Mutating a nanobody against an archaeal pyridoxamine 5'-phosphate oxidase domain protein

A surface that mixes opposite charges with aromatic and aliphatic side chains poses a chemical problem: a binder must displace water from it without leaving polar groups unpartnered. The site studied here was of this kind, on a pyridoxamine 5'-phosphate oxidase N-terminal domain-containing protein from a Candidatus Bathyarchaeota archaeon.

Target sequence: MNHKSVELQEIWKYLDGEPHVFLATVDVDQPRVRPVTLIHLKEKLYVTAGSNDAKVKQIKQNSKTEFCLLLEKDERKGTVRAECIAQIVEDKDVKADVFNNISFAKEFWKSPDDPNYTVIKLKPISFEYMKPETIEAVKIEV

Starting nanobody: EVQLVESGGGVVQPGGSLRLSCVASRIIFSFDQMAWYRQTPGNQRDWLATIIIGGWTFYADSVKGRFTVSRDNAKNTVYLQMNSLRPEDTALYYCRDEENEYWGQGTLVTVSS

Backbone model:
Amino acid sequence: MNHKSVELQEIWKYLDGEPHVFLATVDVDQPRVRPVTLIHLKEKLYVTAGSNDAKVKQIKQNSKTEFCLLLEKDERKGTVRAECIAQIVEDKDVKADVFNNISFAKEFWKSPDDPNYTVIKLKPISFEYMKPETIEAVKIEV
Amino acid sequence: EVQLVESGGGVVQPGGSLRLSCVASRIIFSFDQMAWYRQTPGNQRDWLATIIIGGWTFYADSVKGRFTVSRDNAKNTVYLQMNSLRPEDTALYYCRDEENEYWGQGTLVTVSS
Repeated sequence: MNHKSVELQEIWKYLDGEPHVFLATVDVDQPRVRPVTLIHLKEKLYVTAGSNDAKVKQIKQNSKTEFCLLLEKDERKGTVRAECIAQIVEDKDVKADVFNNISFAKEFWKSPDDPNYTVIKLKPISFEYMKPETIEAVKIEV
Repeated sequence: EVQLVESGGGVVQPGGSLRLSCVASRIIFSFDQMAWYRQTPGNQRDWLATIIIGGWTFYADSVKGRFTVSRDNAKNTVYLQMNSLRPEDTALYYCRDEENEYWGQGTLVTVSS
């Protein structure tokens, strides 16, 4: 039974508001990490990218990813780490929904049909959550 | 082919200011993570500042408070505003697309009395 619904609700709330996270990808056998803006829509996670970006090429070759979000609450620090499987989104309706529900898309792409507009879906397999309040880490399988 | 072209370098007195520009030559270019570096002869390129998608900026301690990175996505341009320049800021300045590992050719800044 998944009695971790309180912690999971806390995690999903921290993932609202287009937070900046550090996203790890694998380039053959070399880890790569960069900051990205994480998009949370109805418990689905996305990252937008230029279609020719290195991370897009890397994810097409190896879907294993992880992100880390640094947390701060009342001057206390914490983290959310998420092991994810990444997928390039091909569904045009999903791409349009993401485009129309984020604050920055029009700064980079004219429309969701822009050939340089790519959406990556991150399916979390597990979260590792260090709460800012308690310095206690919990792992949550999803 | 994507090219990054820096401009705005020149000769300036100590305490002066310059604004460097970095223009991407192709429209199909994402400004996911852009950075500024500088290099003096015989040394490695030193990281100075980074700007990422969503507007966050990061600075090396040596330039924090004096340099500001920004961008204008409509013009495919990243800027480095350099204030309170010192002789030790004399260098060849490069922009870099960190995600895709493209470098510009550099623009020279000389700070001399």

All structures and binding changes were computed by a model judging predicted interfaces, and none was measured. Numbering is sequential along each chain. Every mutation was made in the nanobody, on the best design so far, called the parent.

The first variant combined S30Y and D32Y in CDR1 with W56A in CDR2, and the call was that predicted binding fell sharply. Asp32 had formed a salt bridge with the target's Lys55, Ser30 had grazed its Gly50 and Asp53, and Trp56 had lacked a steady contact. The variant could not be placed reliably, and no single mutation could be blamed.

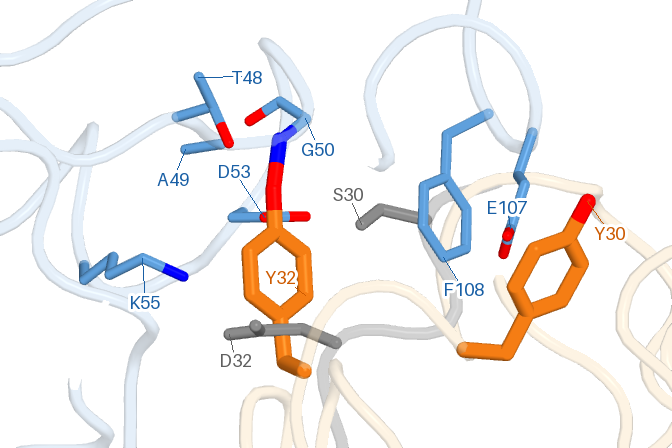
D32Y and S30Y near target Asp53 and Lys55, with old side chains gray, new ones orange and target residues blue. In every panel, a dashed line is a polar contact in that particular model; some don't hold up in repeat predictions, and the text doesn't count them.

Under I53V, in CDR2, predicted affinity moved upward. Isoleucine had only brushed the target's His20 and Thr37, whereas valine settled against its strand residues His20, Pro35 and Val36. Being one carbon smaller, it probably fitted more snugly. This variant became the parent.

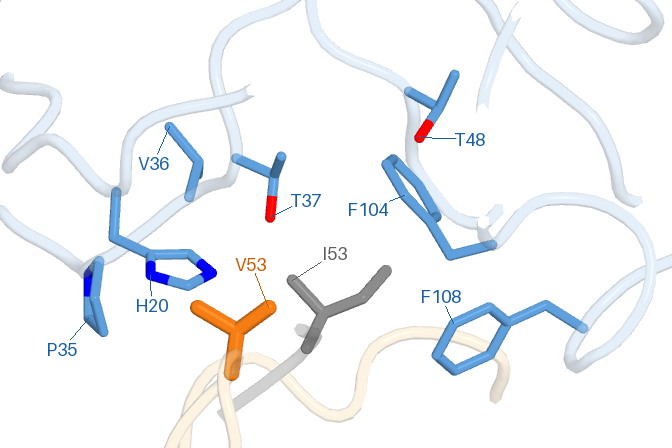
I53V beside target His20, Pro35 and Val36.

The variant with Q33F in CDR1, V53H in CDR2 and E99S in CDR3 looked like a far worse binder than the parent in the model. It replaced the well-seated valine, a glutamine skimming target Pro35, and a glutamate paired with target Arg34. No dependable complex emerged to separate these effects.

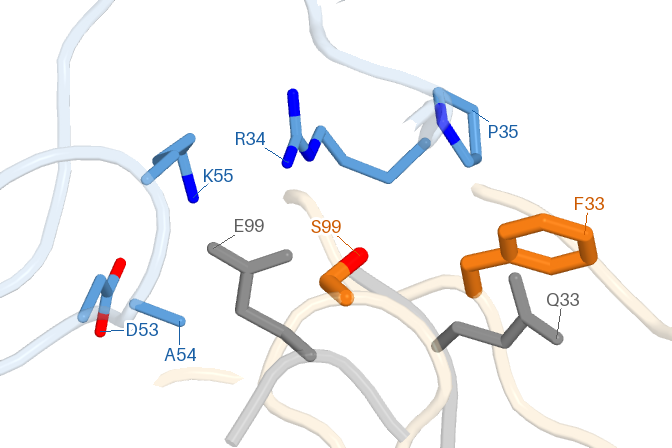
E99S and Q33F near target Arg34, Pro35 and Lys55.

There was reason to expect that E99Q alone made binding much weaker. Besides its salt bridge to target Arg34, Glu99 had hydrogen-bonded to the target backbone at the helix residues Ala54 and Lys55. Glutamine has nearly the same shape yet gave no convincing pose, suggesting that the negative charge mattered.

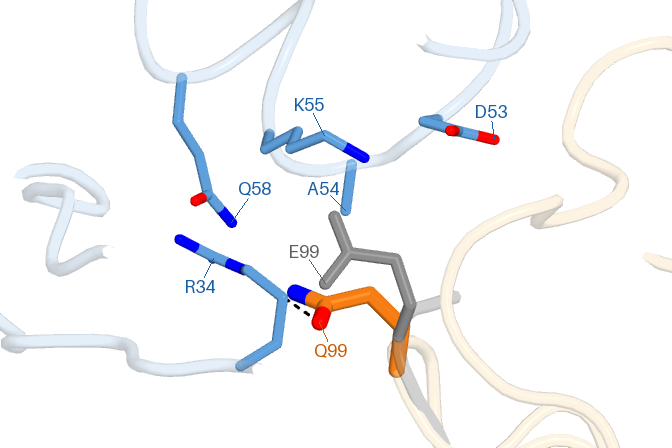
E99Q beside target Arg34, Ala54 and Lys55.

The S30I variant's predicted grip on the target was far tighter than before. Ser30 had hydrogen-bonded to target Asp53 in this parent, while isoleucine lay against target Phe108, a natural partner for a nonpolar side chain. Elsewhere, the binder's Arg26 gained a salt bridge to target Asp114, and its Phe29 and Phe31 gained packing on target Ala49 and Phe104, respectively. Its Asp32 lost contact with target Arg34, and its Asn100 lost a hydrogen bond to target Asp53. The benefit may therefore have involved a reseating of CDR1. S30I was carried forward.

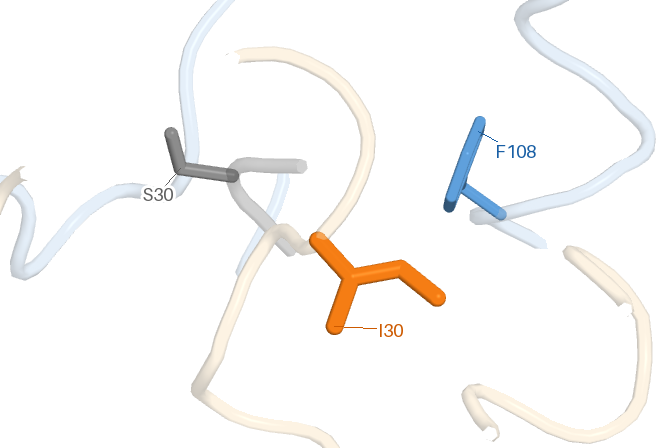
S30I beside target Phe108, with the old binder laid onto the new pose.

In silico, F31Y in CDR1 together with I52M and G55D in CDR2 raised affinity. Tyr31 kept the packing on target Phe104 and Phe108, Met52 kept that on target Pro35, and position 55 still had no steady partner. These contacts did not explain the gain or single out a mutation. All three joined the parent.

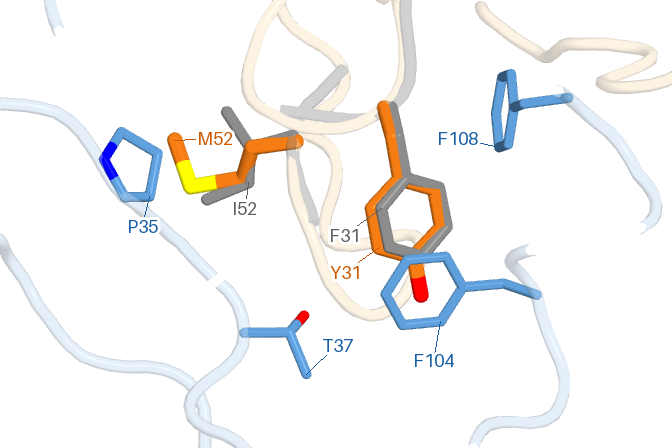
F31Y and I52M near target Pro35, Phe104 and Phe108.

For D32Y alone, the computed call was that binding went steeply down. Tyrosine removed the charge that had paired with target Lys55 and added a bulky ring, and no trustworthy pose remained. This mutation could thus have contributed to the first variant's result.

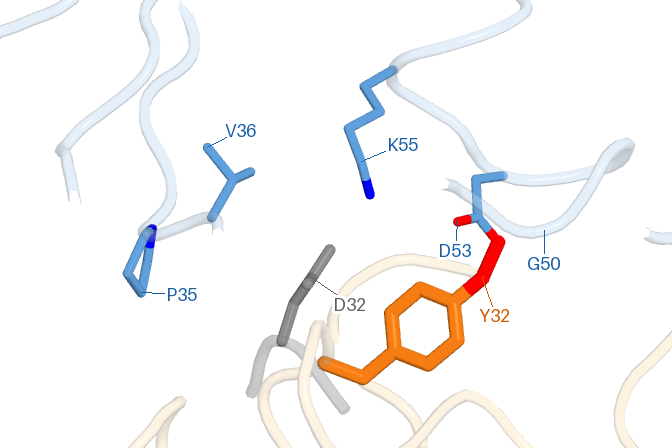
D32Y near target Asp53 and Lys55.

Under G54S, in CDR2, modelled affinity moved far downward. Gly54 had made only glancing contact with target His20, and the variant's placement was uncertain, so contacts offered little explanation. Perhaps the loop needed glycine's backbone freedom or lacked room for a side chain.

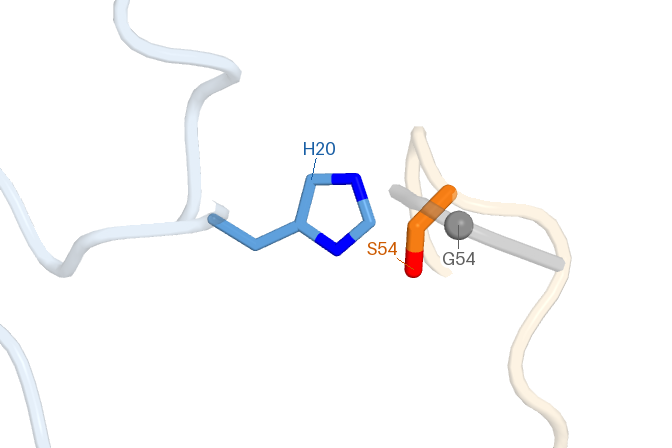
G54S beside target His20, with the variant laid onto the parent's pose.

The Q33Y variant looked like neither a better nor a worse binder than the parent in the prediction. Gln33 had rested on target Pro35, and tyrosine reached target Arg34 as well. The added contact brought no evident benefit, and glutamine stayed.

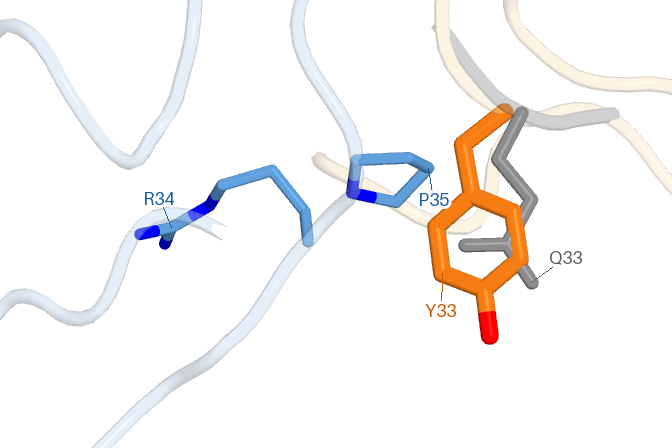
Q33Y beside target Arg34 and Pro35.

D32K was expected to make binding much weaker. Asp32 had sat near the like charge of target Asp53, which lysine might have complemented. However, the reversal also set a positive charge against target Lys55, and no reliable pose was found. The salt bridge apparently outweighed the nearby repulsion.

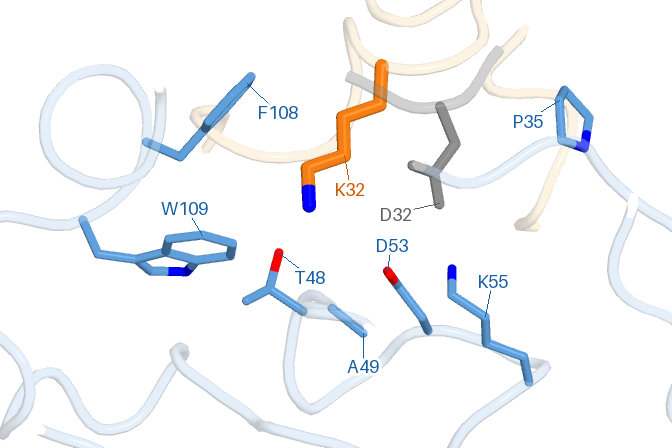
D32K near target Asp53 and Lys55.

With N100L, in CDR3, the modelled grip was far looser than before. Asn100 had hydrogen-bonded to the backbone of target Ala54, which a leucine side chain cannot do. That loss may explain why the model found no settled complex.

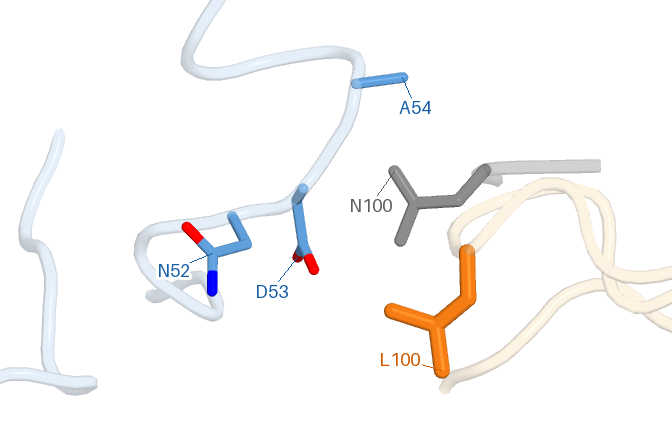
N100L near target Asn52, Asp53 and Ala54.

In silico, combining D32N, V53P and G54K lowered affinity greatly. Asn32 traded the salt bridge for hydrogen bonds to target Asp53 and Lys55. Pro53 touched only target Pro35, Lys54 hydrogen-bonded to the target backbone at Gly17 and Glu18, and the binder's Ile30 left target Phe108. The new hydrogen bonds seemingly did not repay the losses, though each mutation's share was unresolved.

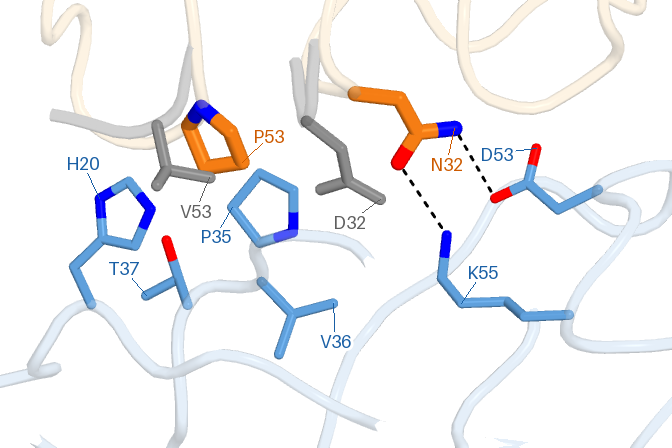
V53P and D32N near target Pro35, Asp53 and Lys55.

The call for the reversion V53I was that predicted binding went down. Isoleucine now met the same target residues as valine, His20, Pro35 and Val36, so the partners alone did not explain the drop. Both directions of the swap favored valine, suggesting limited space.

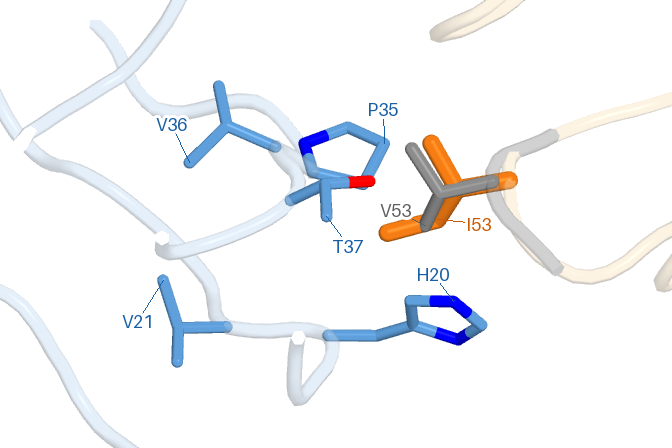
V53I beside target His20, Pro35 and Val36.

Under I27V, Q33Y and E99L together, computed affinity moved sharply downward, with no credible pose. Ile27, in CDR1, had only skimmed target Asn52 and Asn116, and Q33Y alone had been neutral. Suspicion fell on losing Glu99, which bridged target Arg34 and Lys55 in this parent, although E99L was not isolated.

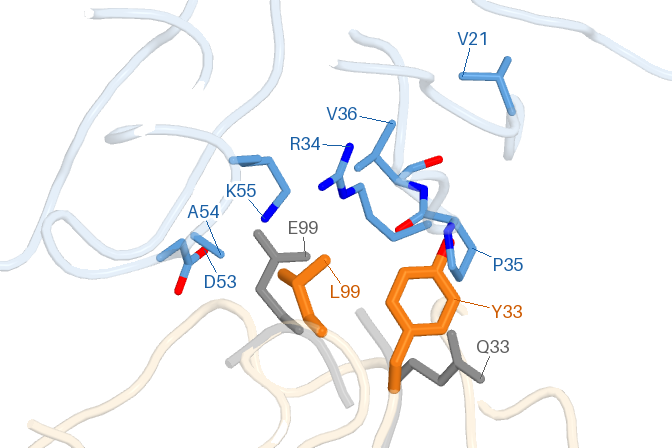
E99L and Q33Y near target Arg34, Pro35 and Lys55, with the variant laid onto the parent's pose.

The F29I variant's predicted grip was looser than before. In CDR1, Phe29 had spanned target Ala49, Gly50, Phe104, Phe108 and Trp109. Isoleucine no longer reached Ala49 or Phe104, and neighboring Ile30 lost target Phe108. New hydrogen bonds from the binder's Arg26 and Tyr31 to target Asn116 and Thr37, respectively, apparently could not replace the broad ring.

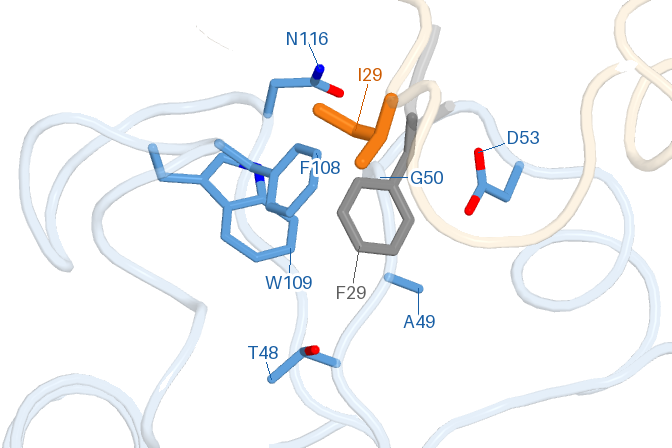
F29I among target Ala49, Gly50, Phe108 and Trp109.

The best design carried S30I, F31Y, I52M, I53V and G55D. It had a confidently modelled interface and was predicted to bind far better than the start.

Final sequence: EVQLVESGGGVVQPGGSLRLSCVASRIIFIYDQMAWYRQTPGNQRDWLATIMVGDWTFYADSVKGRFTVSRDNAKNTVYLQMNSLRPEDTALYYCRDEENEYWGQGTLVTVSS

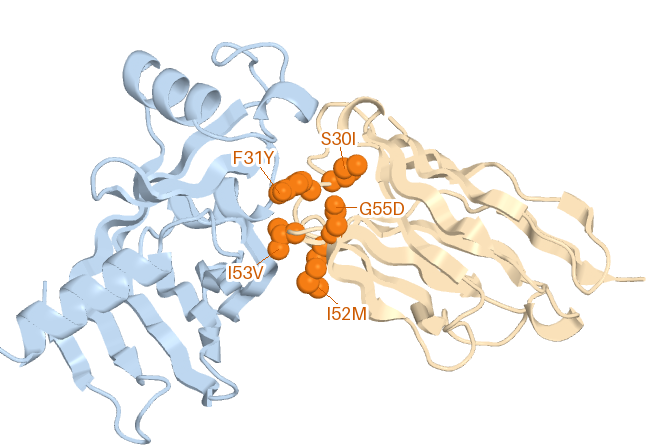
The final complex, with the target pale blue, the binder pale orange and mutated side chains as orange spheres.

The predictions favored a binder that covered the target's aromatic patch around Phe104 and Phe108 with rings at positions 29 and 31 and a nonpolar side chain at 30, while a compact valine at 53 met the strands around target Pro35. They also favored acids at binder positions 32 and 99, facing target Lys55 and Arg34, a hydrogen-bonding side chain at 100, and glycine at 54. Position 33 accepted either glutamine or tyrosine. The changes to avoid were removing or reversing either negative charge, enlarging residue 53 or 54, replacing the ring at 29 with a smaller group, and making residue 100 nonpolar.